# Mutations in a nanobody directed at a transglycosylase SLT domain-containing protein

Target, a transglycosylase SLT domain-containing protein: MITWKAFILALIMQESGGNDRAIGDNGASHGPLQIQEACLIDANQWRKANGLSQFKFPDDCYDRNKSEAILIAYLHRYATEERLGRVPTIEDYARIWNGGPNGYKKQATVKYWSKLEKRLRVK

Starting nanobody (both chains numbered sequentially): QVQLQESGGGLVQAGGSLRLSCAASGRSIKNYDMGWFRKAPGKEREFVAAIESLIGGTYYADSVKGRFAFSRDNAKNTVYLQMNSLKPEDTAVYYCVASLDPSGDYYLEESYSYWGQGTQVTVSS

Predicted complex (target, then binder):
């Protein structure tokens, strides 16, 4: 069974190669998970609704633990049984992270998942 | 915001089994990482088991691995700890714990914001 720790490590490697200081997408994407401002705003809305602290763009995106919390909040917001009409899979999590709320049905995210799946099979 | 109520503790002979339940109220547990800690007389409180909210992976302390099984029933808003092959060393107060903040390590007490009152498990030799 794939654990959360294995999944997040694979995502970090795919997004930044493990470089916590990475900046991509012409300056729009920050940190180990390559977070953009719209993503953090969405995550903060979920965190606020649940009584959790808010994170600041972009500085908190470089902190690995805070980036993990942003990813988790984003997935709780969008990768839900209610939205998908079925229990979400690890593939759905990856594709939503890559392609946004409807990423699980976008052709553009299929290759992203294919690469991530290979990483999850290697130790 | 979430309240946790443990049950299922009691006295059992070594080699026996118990199932602990932790019923949650106030909020659905579907988004919470859940765990169990225990406090034995004369020992520090220690990690027993955890279960993830998103992927559902389970983690166990080495001392209980292979004997204890942690499960989640979101529809009943309840988690269970099946404890098999019990030993006198398993005697402790068992606490159900929950976290909505995913950034902590699952084996650390400070990762969990919500704690139940505890239920006593006593394993006689």
């Amino acid at each position: 069974m794939i654990t959360w720790k294995a999944f997040i490590l694979a995502l970090i490697m795919q997004e930044s190669g493990g470089n916590d200081r990475a900046i991509g997408d012409n300056g729009a994407s920050h940190g180990p998970l390559q977070i953009q401002e719209a993503c953090l705003i969405d995550a903060n809305q979920w965190r606020k609704a649940n009584g959790l602290s808010q994170f600041k763009f972009p500085d908190d995106c470089y902190d690995r633990n805070k980036s993990e919390a942003i990813l988790i909040a984003y997935l709780h917001r969008y990768a839900t049984e209610e939205r998908l009409g079925r229990v979400p899979t690890i593939e759905d999590y990856a594709r939503i992270w890559n392609g946004g709320p409807n990423g699980y049905k976008k052709q553009a995210t299929v290759k992203y998942w294919s690469k991530l799946e290979k990483r999850l099979r290697v130790k | 915001q979430v309240q946790l109520q443990e049950s299922g503790g009691g006295l059992v002979q070594a080699g026996g089994s118990l199932r602990l339940s932790c019923a949650a109220s106030g909020r659905s547990i579907k988004n919470y990482d859940m765990g169990w800690f225990r406090k034995a007389p004369g020992k520090e409180r220690e990690f027993v088991a955890a279960i993830e909210s998103l992927i559902g992976g389970t983690y166990y302390a080495d001392s209980v691995k292979g004997r204890f099984a942690f499960s989640r029933d979101n529809a009943k808003n309840t988690v269970y700890l099946q404890m098999n092959s019990l030993k006198p060393e398993d005697t402790a107060v068992y606490y159900c714990v929950a976290s909505l903040d995913p950034s902590g390590d699952y084996y650390l007490e400070e990762s969990y914001s919500y704690w139940g009152q505890g239920t006593q498990v006593t394993v006689s030799s």

All structures and binding effects reported here were predicted by computation, not measured experimentally.

## 1. Positions 52, 53 and 103

With tyrosine in place of Glu52, aspartate in place of Ser53 and glycine in place of Ser103, predicted binding was far weaker than for the parent sequence, here the starting nanobody. The discarded mutant could not be placed reliably on the target. In CDR2, Glu52 had hydrogen-bonded to the backbone of target Trp4, and Ser53 to target His76; Ser103 in CDR3 had only grazed target Asn65. Disrupting those bonds may have mattered, but no mutation was isolated.

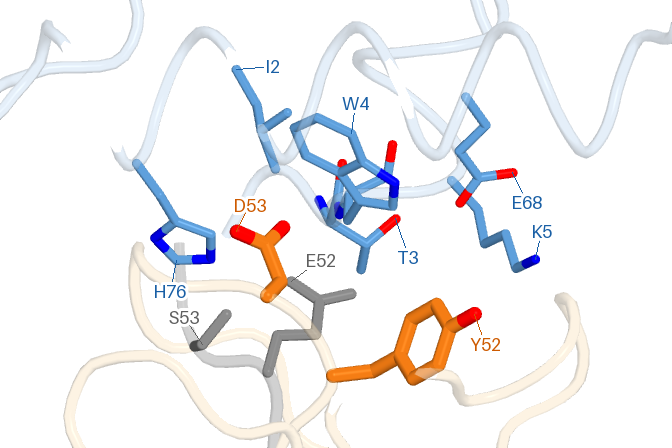
Tyr52 and Asp53 overlaid on the parent's pose near target Trp4 and His76, with old side chains gray, new ones orange and target residues blue. These views use one predicted model apiece and draw its polar contacts as dashes; a bond that most other predictions lack is treated as absent in the text.

## 2. Positions 54, 57 and 103

With tryptophan in place of Leu54, leucine in place of Gly57 and aspartate in place of Ser103, computed affinity declined steeply, and the parent sequence was kept. Leu54 in CDR2 had nestled among the target's Trp4, Ile72, Leu75, His76 and Tyr93, its backbone hydrogen-bonded to Tyr93, whereas Gly57 and Ser103 made marginal contact. No dependable complex emerged. Tryptophan may have crowded this largely hydrophobic pocket, although either accompanying mutation could have contributed.

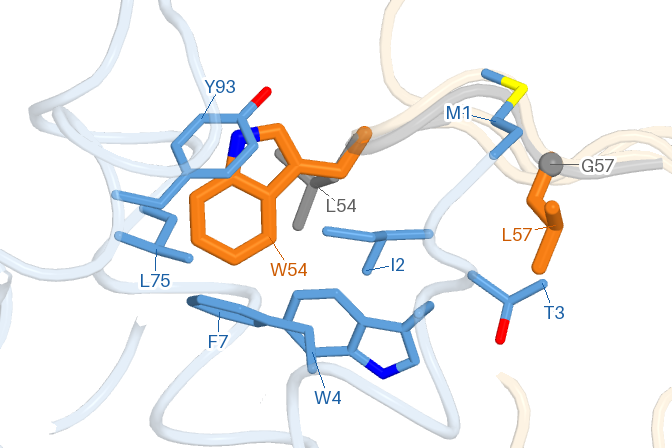
Trp54 and Leu57 overlaid on the parent's pose near target Met1, Trp4, Leu75 and Tyr93.

## 3. Position 101

With glutamate in place of Asp101, the target was predicted to be bound about as well as by the parent sequence, which was retained. The longer CDR3 side chain kept its contact with target Leu52 and reached target Arg47 to form a salt bridge, while the binder's Pro102 gained contact with target Glu68. These additions brought no clear benefit.

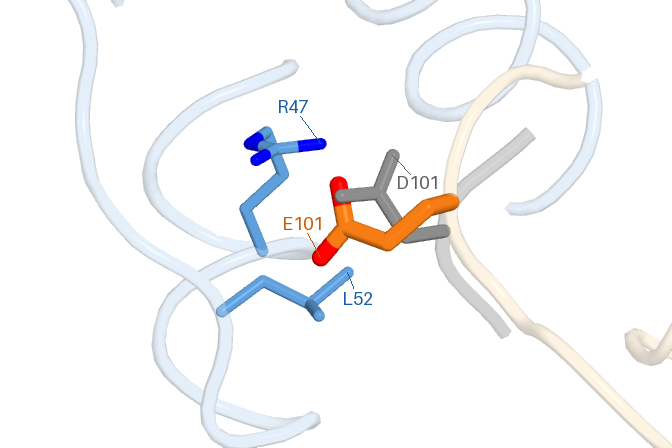
Glutamate in place of Asp101, with target Arg47 and Leu52.

## 4. Positions 55, 102 and 104

With leucine in place of Ile55, serine in place of Pro102 and serine in place of Gly104, modelled affinity moved upward, and this mutant became the parent sequence. In CDR2, Leu55 stayed against the target's Trp4, Ile90 and Tyr93 but lost Thr3 and Phe7. In CDR3, Ser102 gave up proline's contact with target Ile72, while Ser104, unlike the unengaged glycine, hydrogen-bonded to target Glu68 through backbone and side chain. A hydroxyl suits a carboxylate partner and may explain the gain, but the mutations were not tested separately.

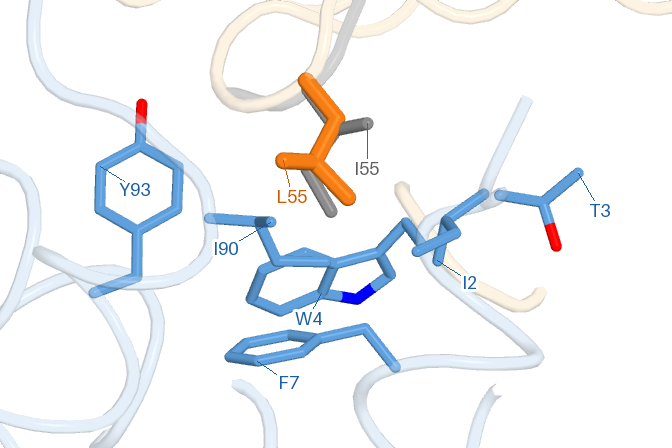
Leucine in place of Ile55, with target Trp4, Phe7, Ile90 and Tyr93.

## 5. Position 54

The sequence containing threonine in place of Leu54 bound far more loosely in the prediction and was dropped. Its position on the target was uncertain. Shorter and more polar than leucine, threonine probably could not fill the pocket between the target's Trp4, Ile72, Leu75 and Tyr93.

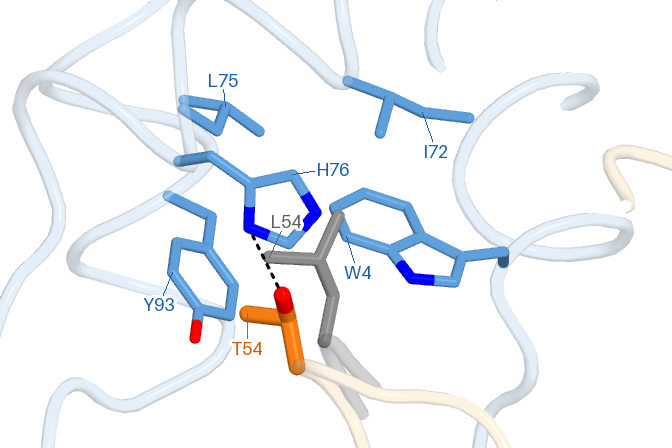
Threonine in place of Leu54, with target Trp4, Ile72, Leu75, His76 and Tyr93.

## 6. Position 103

Aspartate in place of Ser103 greatly loosened the binder's predicted hold and was not adopted. Serine had only brushed target Glu68, yet the mutant yielded no reliable binding geometry. A negative charge beside that glutamate would plausibly be repelled. This mutation alone might therefore have accounted for the decline in mutant 2.

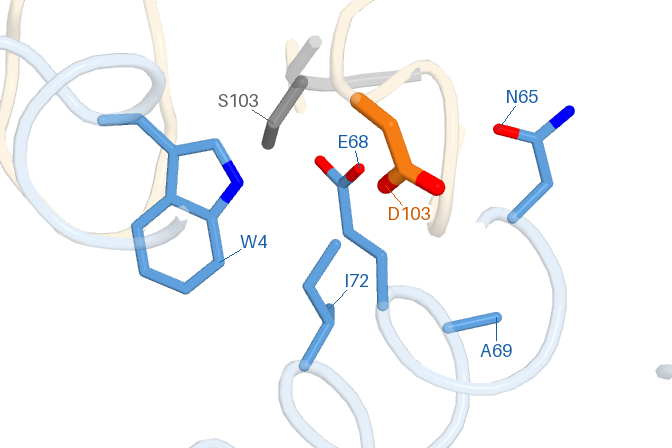
Aspartate in place of Ser103, with target Trp4, Asn65 and Glu68.

## 7. Position 53

With glycine in place of Ser53, predicted binding was weaker, so serine stayed. Removing the hydroxyl eliminated its hydrogen bond to target His76. The binder's Asn31 also lost its hydrogen bonds to that histidine, and its Tyr59 lost one to the backbone of target Trp4. A new salt bridge from the binder's Lys30 to target Glu81 did not compensate. Serine thus appeared to support a wider polar network.

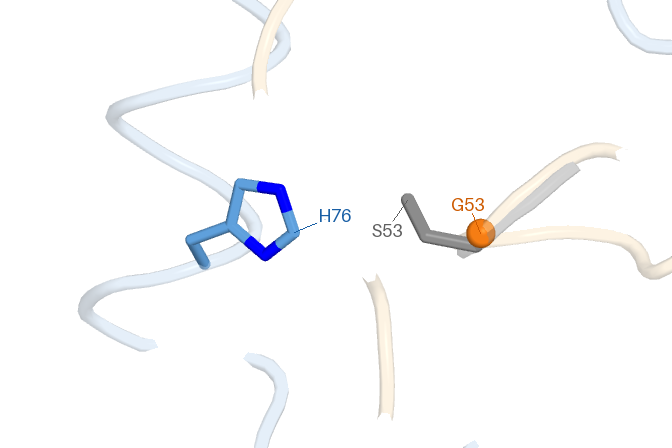
Glycine in place of Ser53, with target His76.

## 8. Position 54

With glutamate in place of Leu54, computed affinity fell sharply relative to the parent sequence, which remained unchanged. No trustworthy arrangement of the complex was found. Burying a carboxylate where leucine had met the target's Trp4, Ile72 and Leu75 would likely cost it favorable interactions with water.

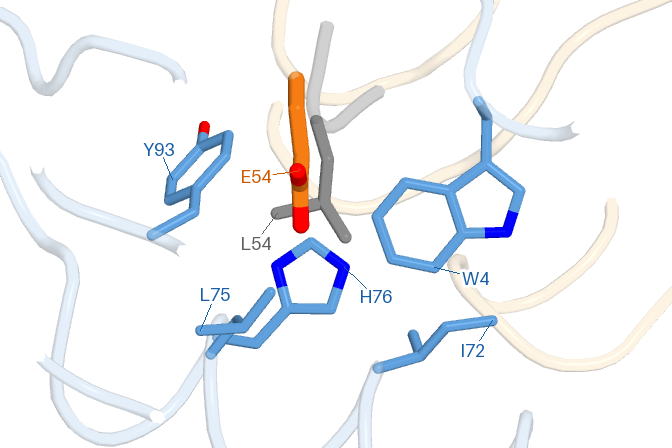
Glu54 overlaid on the parent's pose, with target Trp4, Ile72, Leu75, His76 and Tyr93.

## 9. Position 101

With glutamate in place of Asp101, the target was predicted to be bound better than by the parent sequence, and the mutation was carried forward. In this background aspartate already formed a salt bridge with target Arg47. Glutamate preserved it and added contact with target Leu52, while Arg27 in CDR1 gained a hydrogen bond to the backbone of target Ala49. The extra methylene apparently let one residue serve both charged and nonpolar partners. The same mutation had been neutral in mutant 3, suggesting that its value depended on the surrounding sequence.

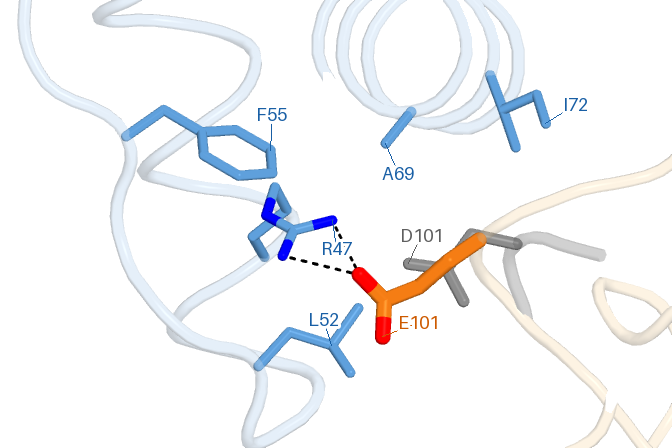
Glutamate in place of Asp101, with target Arg47, Leu52 and Phe55.

## 10. Positions 54, 103 and 114

With serine in place of Leu54, asparagine in place of Ser103 and lysine in place of Tyr114, modelled affinity dropped greatly. The mutant lacked a well-defined placement and was set aside. Ser103 had by then rested against target Trp4, its backbone hydrogen-bonded to target Glu68; Tyr114 had no persistent target contact. A small polar residue at position 54 recalled mutant 5, but the individual effects could not be separated.

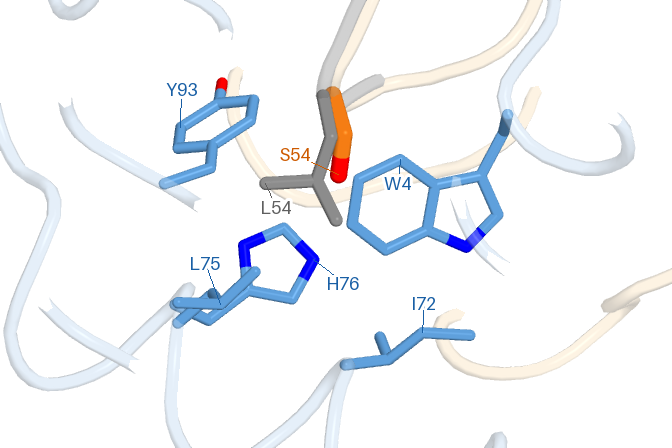
Serine in place of Leu54, with target Trp4, Ile72, Leu75, His76 and Tyr93.

## 11. Positions 53, 59 and 102

The sequence containing tyrosine in place of Ser53, asparagine in place of Tyr59 and lysine in place of Ser102 was predicted to bind much more loosely and was rejected. Ser53 had bonded to target His76, Tyr59 had lain against target Thr3, and Ser102 had skimmed target Glu68 and Ile72. The mutant's orientation was unresolved. A bulky ring at position 53 may have disturbed the His76 network, though the other mutations could also have been responsible.

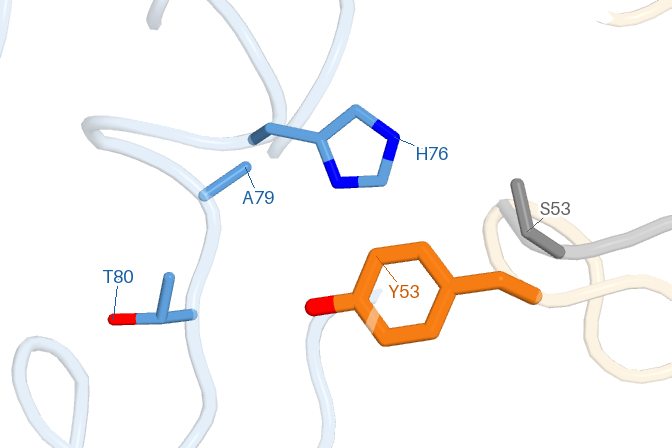
Tyrosine in place of Ser53, with target His76, Ala79 and Thr80.

## 12. Positions 27, 31 and 101

Tyrosine in place of Arg27, threonine in place of Asn31 and methionine in place of Glu101 together made the predicted hold far looser, and none was kept. No credible complex was obtained. Arg27 had hydrogen-bonded to target Ala49 and Asn50, Asn31 had touched target Trp46 and bonded to target His76, and Glu101 had paired with target Arg47. Methionine cannot form that salt bridge, but with several polar anchors altered, no single cause could be assigned.

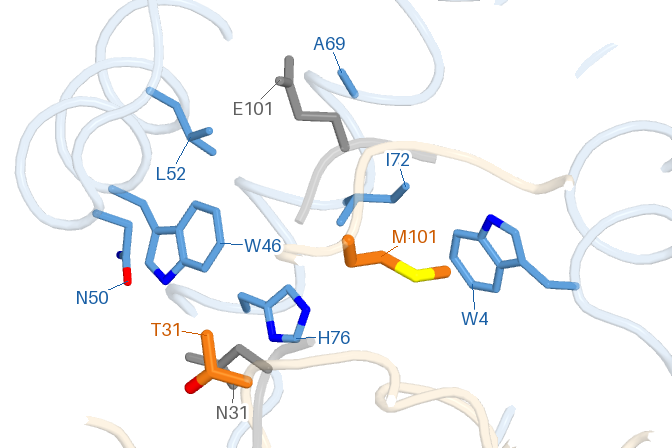
Met101 and Thr31 in place of glutamate and asparagine, with target Trp46, Leu52 and His76.

## 13. Position 99

With asparagine in place of Ser99, predicted binding was stronger, and the mutant became the parent sequence. Neither residue made sustained contact with the target, so contacts did not explain the gain. An effect on CDR3 conformation was one possibility.

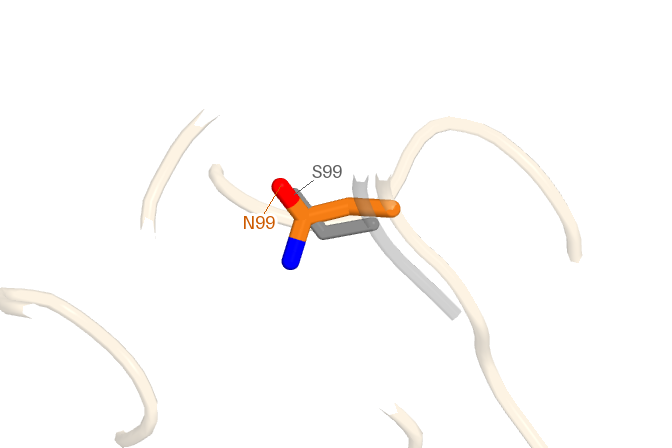
Asparagine in place of Ser99, with no target residue close enough to show.

## 14. Position 108

With serine in place of Leu108, computed affinity declined markedly, and leucine was retained. Neither side chain steadily touched the target, yet the binder lost Arg27's hydrogen bond to target Ala49, Ser53's to target His76, and Ser103's contact with target Trp4. Leucine may have braced CDR3 against the nanobody's body, indirectly positioning the binding loops.

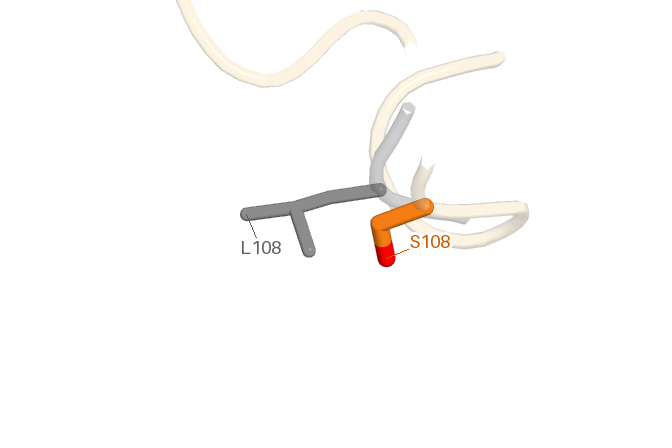
Serine in place of Leu108, with no target residue close enough to show.

## 15. Position 54

With methionine in place of Leu54, the target was predicted to be bound far worse than by the parent sequence, and the mutation was discarded. Methionine reproduced leucine's contacts, and the binder's Ser102 and Ser104 gained contact with target Ile72 and Lys5, respectively. However, in CDR1, Arg27 lost its bond to target Ala49, and Asn31 lost its contact with target Trp46 and its backbone bond to target His76. The unbranched side chain may have shifted the binder's seating, suggesting that shape mattered alongside hydrophobicity.

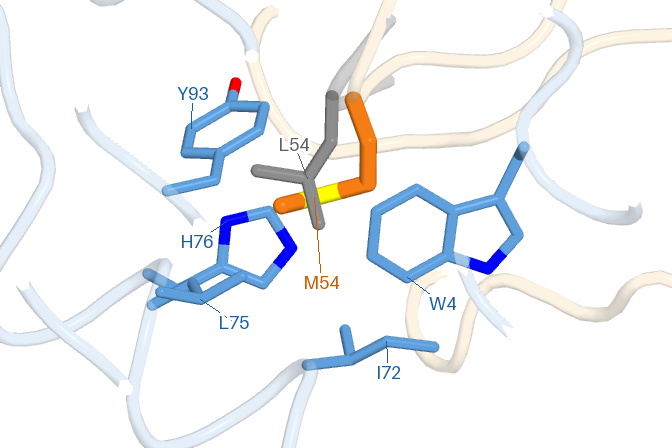
Methionine in place of Leu54, with target Trp4, Ile72, Leu75, His76 and Tyr93.

## Final design and target preferences

Mutant 13, carrying Leu55, Asn99, Glu101, Ser102 and Ser104, was best overall. It was predicted to bind far better than the starting nanobody, through a confidently modelled interface.

Final sequence: QVQLQESGGGLVQAGGSLRLSCAASGRSIKNYDMGWFRKAPGKEREFVAAIESLLGGTYYADSVKGRFAFSRDNAKNTVYLQMNSLKPEDTAVYYCVANLESSSDYYLEESYSYWGQGTQVTVSS

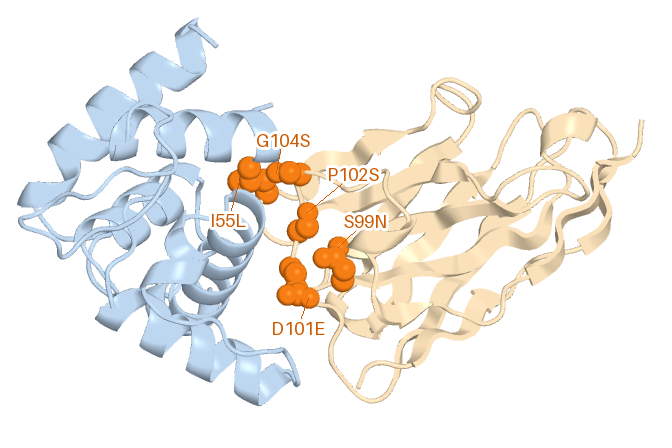
The final complex, with target pale blue, binder pale orange and side chains differing from the start as orange spheres.

The predictions favored a hydrophobic CDR2 anchor: Leu54 in the pocket formed by the target's Trp4, Ile72, Leu75, His76 and Tyr93, and Leu55 against its Trp4, Phe7, Ile90 and Tyr93. Around it, the preferred binder had hydrogen-bonding side chains, with Ser53 and Asn31 engaging target His76, Glu52 the backbone of target Trp4, and Arg27 target Ala49 and Asn50. In CDR3, it placed Leu100 against target Trp46 and Leu52, a long acidic residue at position 101 toward target Arg47, and small neutral serines at 103 and 104 beside target Glu68. Asn99 and Leu108 were favored despite lacking steady target contact.

The predictions argued against replacing the binder's Leu54, even with methionine, removing its Ser53 hydroxyl, putting a negative charge at position 103, or exchanging Leu108 for a small polar residue.